# A minibinder for a DUF6968 domain-containing protein

The starting design is a 66-residue minibinder that rests three β-strands and their adjoining loops against a DUF6968 domain-containing protein from Rhodopseudomonas palustris.

Target sequence: MARTLMVQAKDSSPRVDVQIFPPKAGKSSWECAWQIKWPDRTRTNSGHGVDSMQAVLHAMQMVGSELYASEEHRSGHLTWKEGYSGYGFPVQVRIRDLLLRDDAKFL

Starting binder sequence: SEEERLRRALRKARRDAEEYIRVLRALGLYDPERDRRVVSVLRDGYQVTFLVVRGRPTPVDVVRVD

Here is the predicted structure of the unmutated complex.
């Protein structure tokens, strides 16, 4: 699963590529790997769950929280698509207050 | 007891997150004045997620995953 975001810069809009990989059964939990390829860095980790559905949910929440914790978000330069305020990823319940308007409304 | 397992997992996870941030700071990969980090660790069957602001981890999610 993939999504492309943009960082608004002075003379360009470099891309941010997000991938969520197929979940796999691990030794004691399901694992869903994900990656965010920023223009200057790559972040990777995995969500874990009791089943594949929960692992995917946790991976999406981790991606959401990575985006909202980023300097690119805090500076107001991170965008996904025109007419949408947010990035289309959920976050963990305790930090839902970080969500932009449309993420808070629909996620 | 389930509550005791959770408390142990949370204590271990906090130590892991603190150590990770110490390592990143020592490597010049985390500036507490500018940077925020999300740190997730798996301990005793719990996935614990921290938001790290100014070098201080605060738990934002604790979920049993086994």
């Amino acid at each position: 699963m993939a999504r492309t975001l943009m960082v608004q810069a002075k003379d360009s809009s470099p891309r941010v590529d997000v991938q969520i990989f197929p979940p796999k059964a691990g030794k004691s939990s399901w694992e869903c790997a994900w990656q965010i390829k920023w223009p200057d860095r790559t972040r990777t980790n995995s969500g874990h769950g009791v089943d594949s559905m929960q692992a995917v949910l946790h991976a999406m929440q981790m991606v959401g929280s990575e985006l909202y914790a980023s300097e690119e978000h805090r500076s107001g330069h991170l965008t996904w698509k025109e007419g949408y305020s947010g990035y289309g990823f959920p976050v963990q319940v305790r930090i839902r207050d970080l969500l932009l308007r449309d993420d808070a409304k629909f996620l | 007891s389930e509550e005791e397992r959770l408390r142990r997992a949370l204590r271990k996870a906090r130590r892991d997150a603190e150590e990770y941030i110490r390592v990143l700071r020592a490597l010049g990969l985390y500036d507490p004045e500018r940077d925020r980090r999300v740190v997730s660790v798996l301990r005793d069957g719990y996935q614990v997620t921290f938001l790290v602001v100014r070098g201080r981890p605060t738990p934002v999610d604790v979920v049993r995953v086994d």

The binder's first strand crosses the target's helical residues Met62 and Ser65, its second meets a target strand at His48, and its third reaches His58, Gln92 and Ile95. One binder loop lies by the target's Arg74, and the tail by its Ser28. The structures and all effects on binding come from a prediction model, so they are plausible estimates and not measurements.

Each design is compared with the parent sequence, the best one so far, and its substitutions are carried forward only if it does better.

## The strands and the loop beside Arg74

The first design has serine in place of both Leu42, which touches the target's His48, and Asp61, which touches its Gln92. The modelled interface deteriorates sharply, and no reliable binding arrangement emerges. Serine may be too short to maintain one or both contacts.

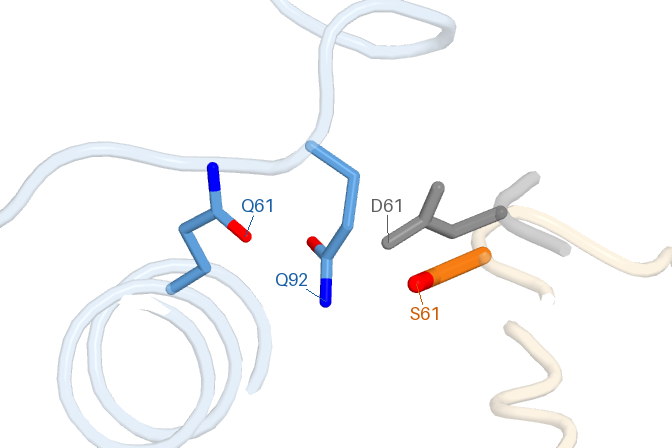
Serine in place of Asp61 near Gln61 and Gln92, with the old side chain gray, the new one orange and target residues blue. In every panel, a dashed line is a polar contact in that particular model; the description keeps to bonds found in a majority of the models.

Next, tyrosine replaces Val38, which rests against the target's Ser65, and isoleucine replaces Thr49, which grazes its Gln92. The pair is predicted to destabilize the complex greatly, leaving the binder's position uncertain. An aromatic ring may crowd the target helix, but this design cannot separate the two effects.

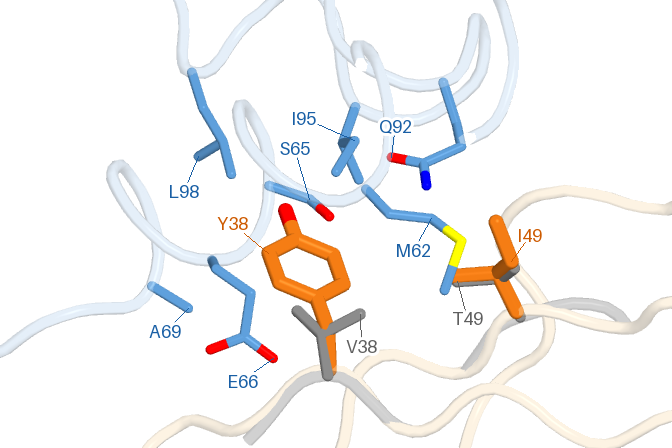
Tyrosine at 38 and isoleucine at 49, overlaid on the parent's pose near target Met62, Ser65 and Gln92.

The binder's Arg36 lies against the target's Ala69 and Arg74, bringing like charges together. With asparagine in its place, the modelled interface deteriorates and has no dependable geometry. Asparagine removes the repulsion, but probably also loses useful packing from arginine's long hydrocarbon stem.

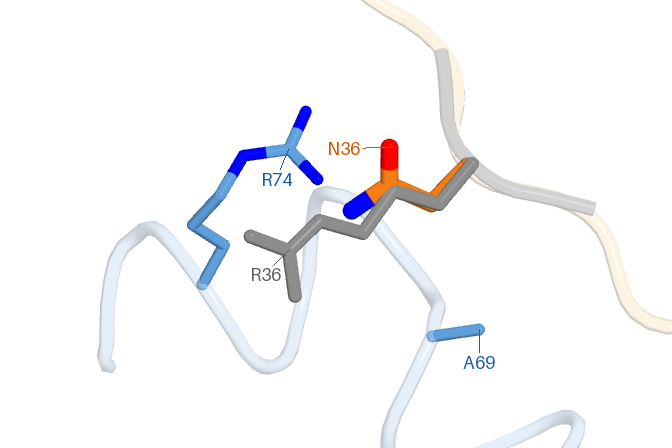
Asparagine in place of Arg36, beside target Ala69 and Arg74.

Binder Arg34 makes a backbone hydrogen bond to the target's Arg74, while binder Arg37 touches the target's similarly charged Arg43. Tyrosine at 34 with histidine at 37 is predicted to destabilize the complex. The binder cannot be placed with confidence, so the cause stays open.

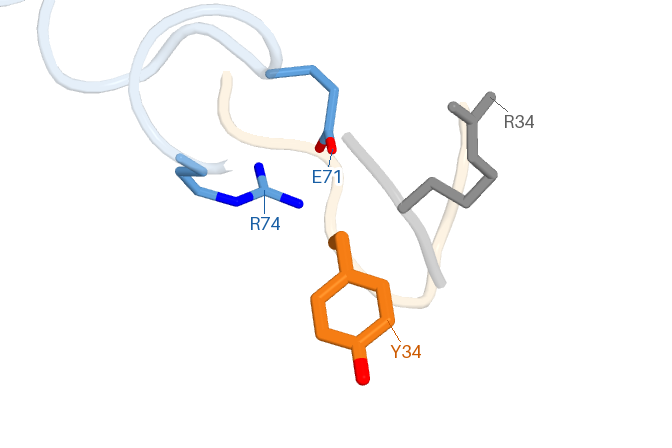
Tyrosine in place of Arg34, overlaid on the parent's pose near target Glu71 and Arg74.

## The tail and the sheet

Methionine now replaces Leu51, which only brushes the target's Ala69 and Ile95, and glutamate replaces Asp66, which touches its Ser28. The modelled interface improves, and this design becomes the parent sequence. Met51 settles against Ala69, and Glu66 adds a hydrogen bond to Ser28. Both new side chains can reach farther, and either could account for the gain.

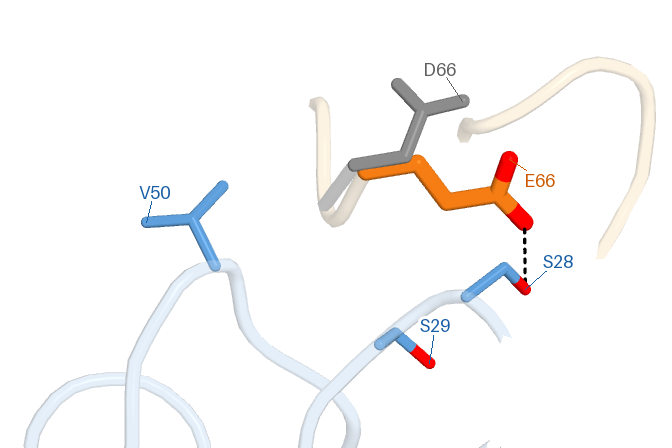
Glutamate in place of Asp66, beside target Ser28, Ser29 and Val50.

In the tail, Val65 covers the target's His48 and Gly49, next to the hydrogen-bonded Glu66. Asparagine at 65 with isoleucine at 66 is predicted to destabilize the complex severely, and no clear pose remains. The pair puts a polar group at a packing site and removes a hydrogen-bonding side chain, either of which could be costly.

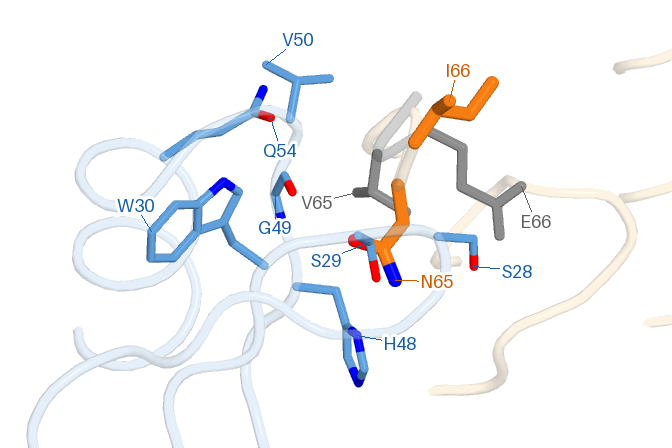
Asparagine at 65 and isoleucine at 66, overlaid on the parent's pose near target Ser28, His48 and Gly49.

The next design has phenylalanine in place of Arg37, the neighbor of target Arg43, and isoleucine in place of Val38, which in this parent touches the target's Ser65 and Glu66. The modelled interface deteriorates badly, with no trustworthy placement. Extra hydrophobic bulk may fit poorly against these polar residues.

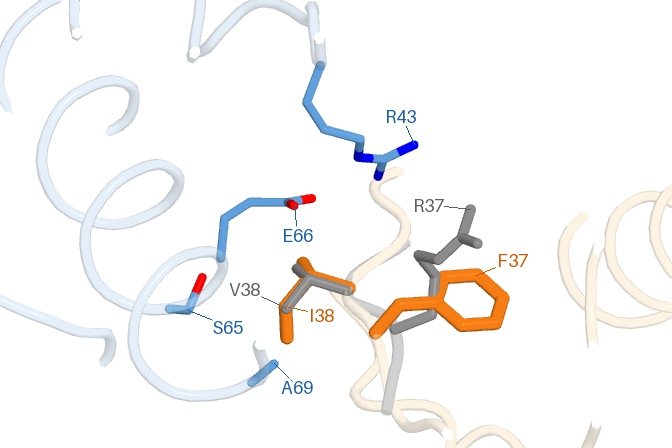
Phenylalanine at 37 and isoleucine at 38, with target Arg43, Ser65 and Glu66.

Glutamine in place of Leu42, against the target's His48, comes with serine in place of Glu66, the partner of its Ser28. Together they are predicted to destabilize the complex. Gln42 still meets His48, but Ser66 loses the hydrogen bond and only skims the target loop, suggesting that it is too short. Binder Arg37 also loses its packing against target Arg43.

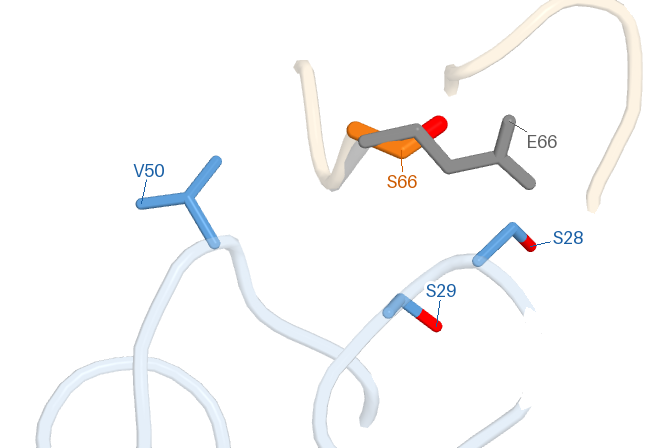
Serine in place of Glu66, near target Ser28, Ser29 and Val50.

## Along the target helix and its flanks

Isoleucine replaces Arg36, beside the target's Ala69 and Arg74, and methionine replaces Arg37, beside its Arg43. The modelled interface deteriorates steeply, and the binder finds no convincing position. Removing like charges is evidently not enough, and one of these arginines may supply something its replacement lacks.

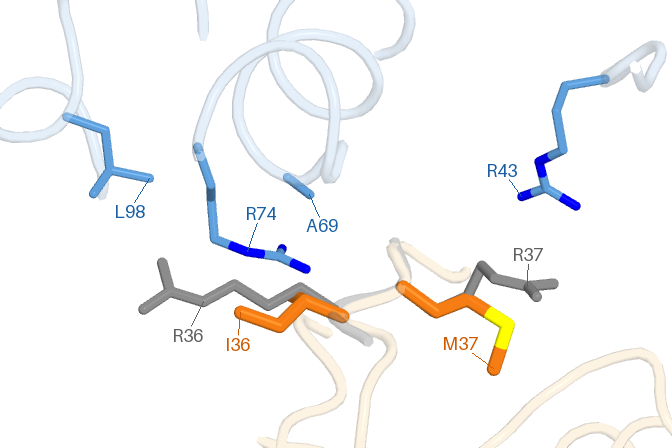
Isoleucine at 36 and methionine at 37, with target Arg43, Ala69 and Arg74.

Binder Asp35 makes only glancing contact with the target's Arg74, whereas Gln47 hydrogen-bonds to the backbone of its His48. Histidine at 35 with isoleucine at 47 is predicted to destabilize the complex heavily, leaving the pose unresolved. Isoleucine's side chain cannot make that bond, although losing the negative charge near Arg74 may matter too.

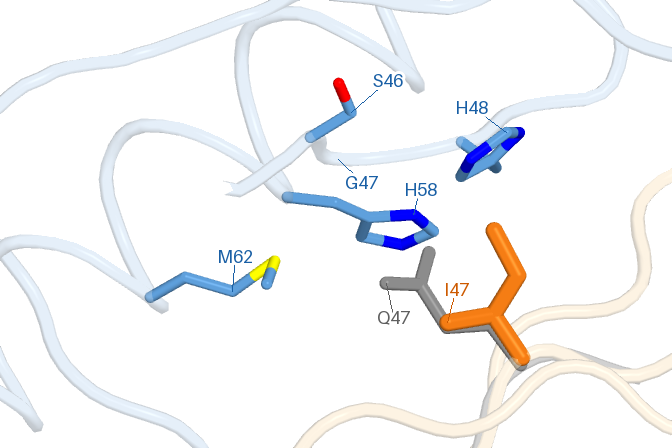
Isoleucine in place of Gln47, overlaid on the parent's pose near target Ser46, Gly47 and His48.

Phenylalanine alone then replaces Val38, which sits against the target's Ser65 and Glu66. The modelled interface deteriorates markedly. The ring reaches target Ser65, Ala69, Ile95 and Leu98, and binder Ser40 gains contact with Met62, but binder Arg36 parts from Arg74 and Met51 from Ala69. A large side chain here seems to make contacts at its neighbors' expense.

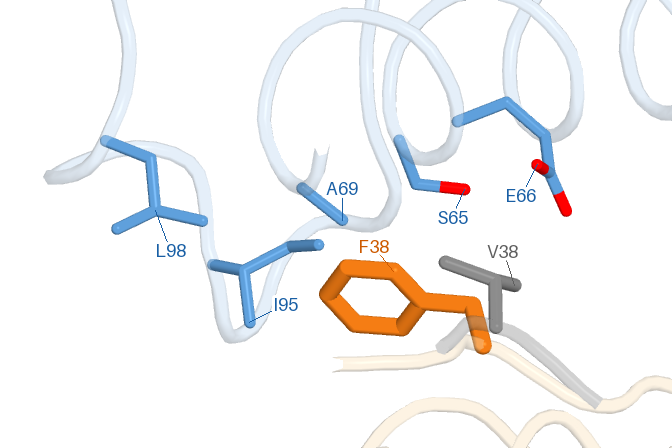
Phenylalanine in place of Val38, among target Ser65, Ala69, Ile95 and Leu98.

On the third strand, Val60 nestles against the target's Gln92 and Ile95. Serine in its place is predicted to destabilize the complex greatly, and no credible pose survives. Since this is the only substitution, the result points to a need for nonpolar packing here, or for valine's tendency to form strands.

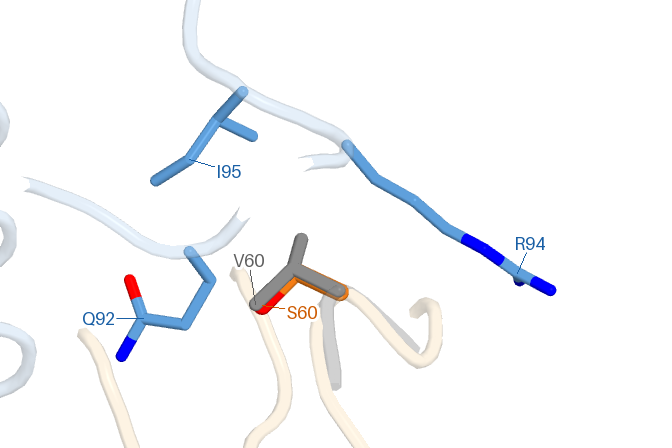
Serine in place of Val60, overlaid on the parent's pose near target Gln92, Arg94 and Ile95.

Isoleucine again replaces Arg36, by the target's Ala69 and Arg74, now with proline in place of Val38, by its Ser65 and Glu66. The modelled interface improves, giving a new parent sequence. Both positions keep their partners, and the like-charge pairing at 36 disappears. Binder Ser40 also meets Met62, and Val60 forms a backbone hydrogen bond with the target's Arg94. Compact proline may steady the strand, though neither substitution is tested alone. Isoleucine at 36 is at least acceptable in this setting, which casts suspicion on the earlier methionine at 37.

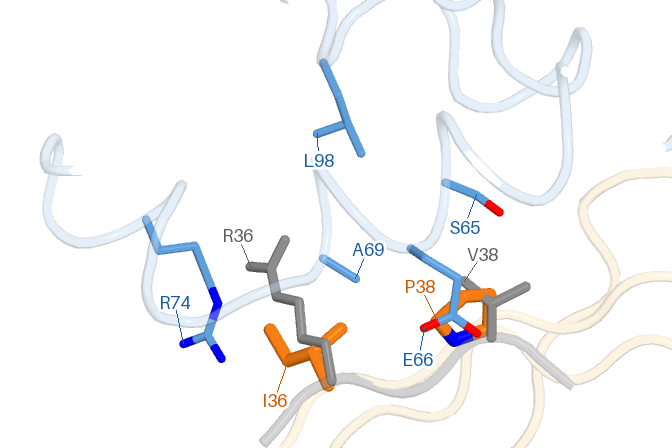
Isoleucine at 36 and proline at 38, against target Ser65, Glu66, Ala69 and Arg74.

Tyrosine in place of Pro38, on the target's Ser65 and Glu66, is combined with aspartate in place of the binder's Glu66, which bonds to Ser28. The modelled interface deteriorates drastically, and the pose becomes uncertain. The starting design accommodates aspartate, so the ring is the likelier cause, consistent with the other aromatic residues tried at 38.

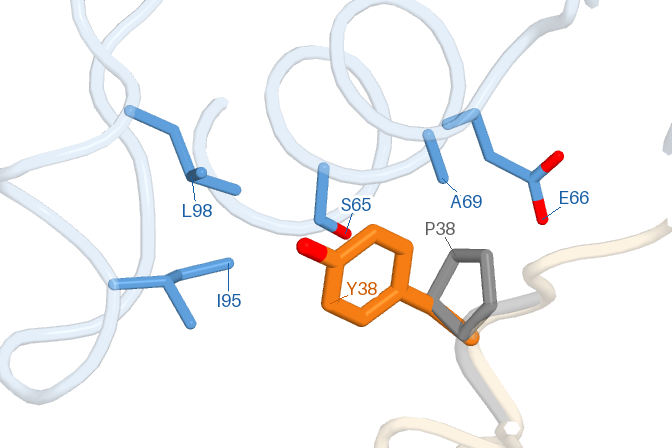
Tyrosine in place of Pro38, overlaid on the parent's pose near target Ser65, Glu66 and Ala69.

## Around Met62, Arg43 and Arg74

Thr49 touches the target's Gln92 in the current parent. Isoleucine in its place, this time alone, is predicted to stabilize the complex and is carried forward. Ile49 contacts the target's Met62, a natural partner for a hydrophobic side chain. Binder Gln47 gains packing against His48 and a hydrogen bond to the backbone of Ser46, while the Ser40 contact with Met62 and the Val60 bond to Arg94 are lost. Tyrosine at 38 therefore probably explains the earlier result with this substitution.

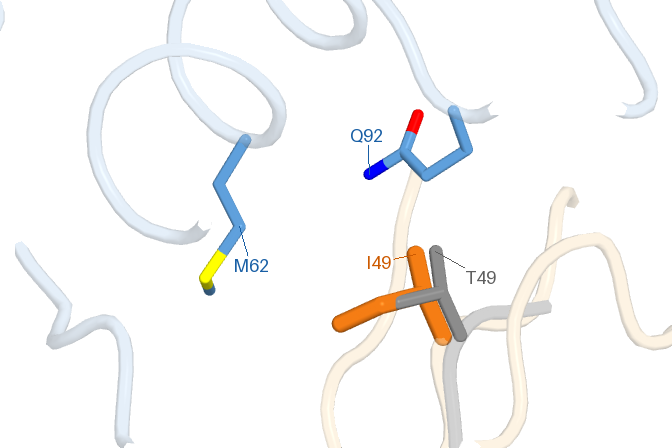
Isoleucine in place of Thr49, with target Met62 and Gln92.

Binder Ser40 now lies just within reach of the target's Asn45 and Met62. With glutamine in its place, the modelled interface deteriorates sharply and yields no reliable pose. A light contact need not mean spare room, and the longer side chain may simply not fit.

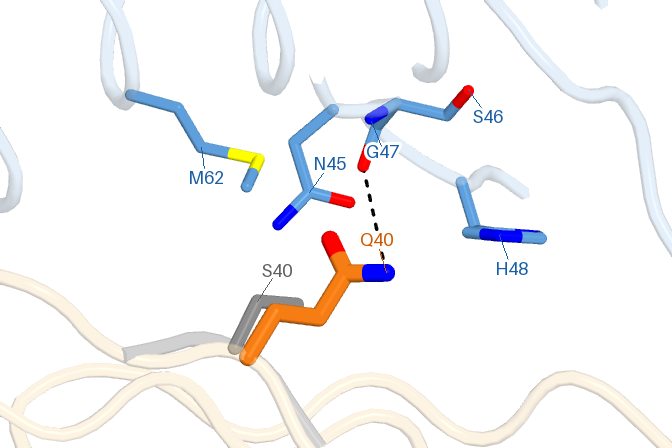
Glutamine in place of Ser40, near target Asn45, His48 and Met62.

Proline replaces Arg37, next to the target's Arg43, and alanine replaces Leu42, next to its His48. The pair is predicted to destabilize the complex severely, with no well-defined placement. Consecutive prolines could distort the strand, and alanine offers His48 little surface.

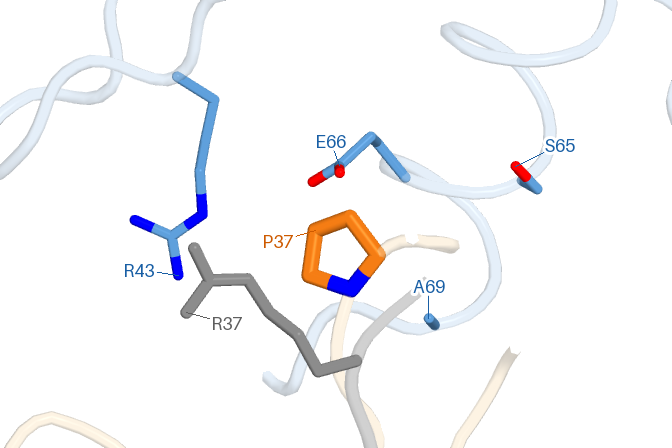
Proline in place of Arg37, overlaid on the parent's pose near target Arg43 and Ser65.

Ile36 rests against the target's Ala69 and Arg74. When phenylalanine takes its place, the modelled interface deteriorates greatly. The ring touches the same residues, so the contacts do not explain the loss.

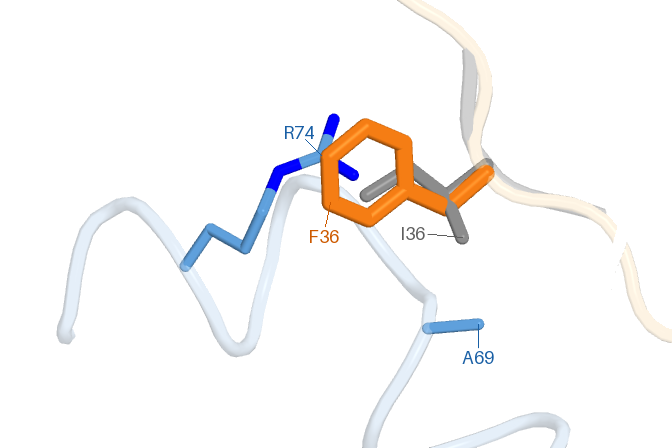
Phenylalanine in place of Ile36, beside target Ala69 and Arg74.

Glutamate replaces Arg34, which makes a backbone hydrogen bond to the target's Arg74, and leucine replaces Ile49, which contacts its Met62. This design is predicted to destabilize the complex strongly. The bond at 34 persists, but Leu49 meets Gln92 instead of Met62. Binder Gln47 loses its bond to Ser46 and its packing against His48, and Met51 leaves Ala69. Isoleucine's branching may matter, although a contribution from glutamate cannot be excluded.

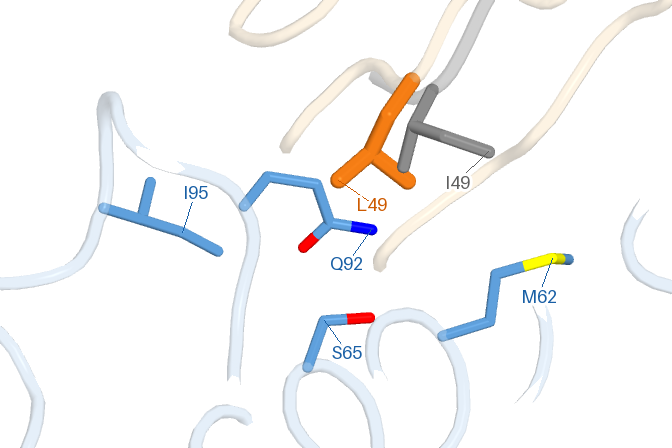
Leucine in place of Ile49, among target Met62, Ser65, Gln92 and Ile95.

## What the target wants from a binder

The best design carries Ile36, Pro38, Ile49, Met51 and Glu66. Its interface is confidently modelled and is predicted to be far better than that of the starting design.

Final binder sequence: SEEERLRRALRKARRDAEEYIRVLRALGLYDPERDIRPVSVLRDGYQVIFMVVRGRPTPVDVVRVE

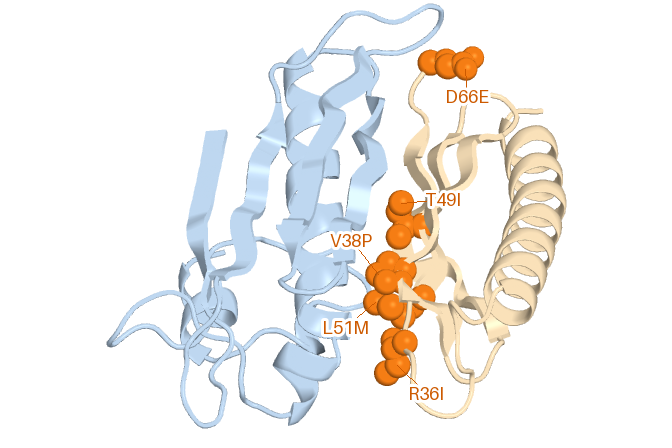
The final complex, with the target pale blue, the binder pale orange and the side chains that differ from the start as orange spheres.

The predictions favor nonpolar side chains of modest size along the target helix: isoleucine at binder position 36 against Ala69 and Arg74, proline at 38 against Ser65, Glu66 and Ala69, isoleucine at 49 against Met62, and methionine at 51 against Ala69. They also favor keeping Val60 against the target's Gln92 and Ile95. The evidence is most direct for Ile49 and Val60, each tested by a single substitution.

At the flanks, the modelled complex uses binder Leu42 and Val65 to cover His48, Val63 to meet His58, and Asp61 to meet Gln92. Longer polar side chains supply hydrogen bonds, Gln47 to the backbone of Ser46 and His48, and Glu66 to Ser28.

The predictions argue against aromatic rings at 36 or 38, glutamine in place of the small Ser40, and serine at 60. They also support keeping the binder's Arg34 and Arg37, despite the nearby target arginines: every design that replaces either fares worse, though always with a second substitution present.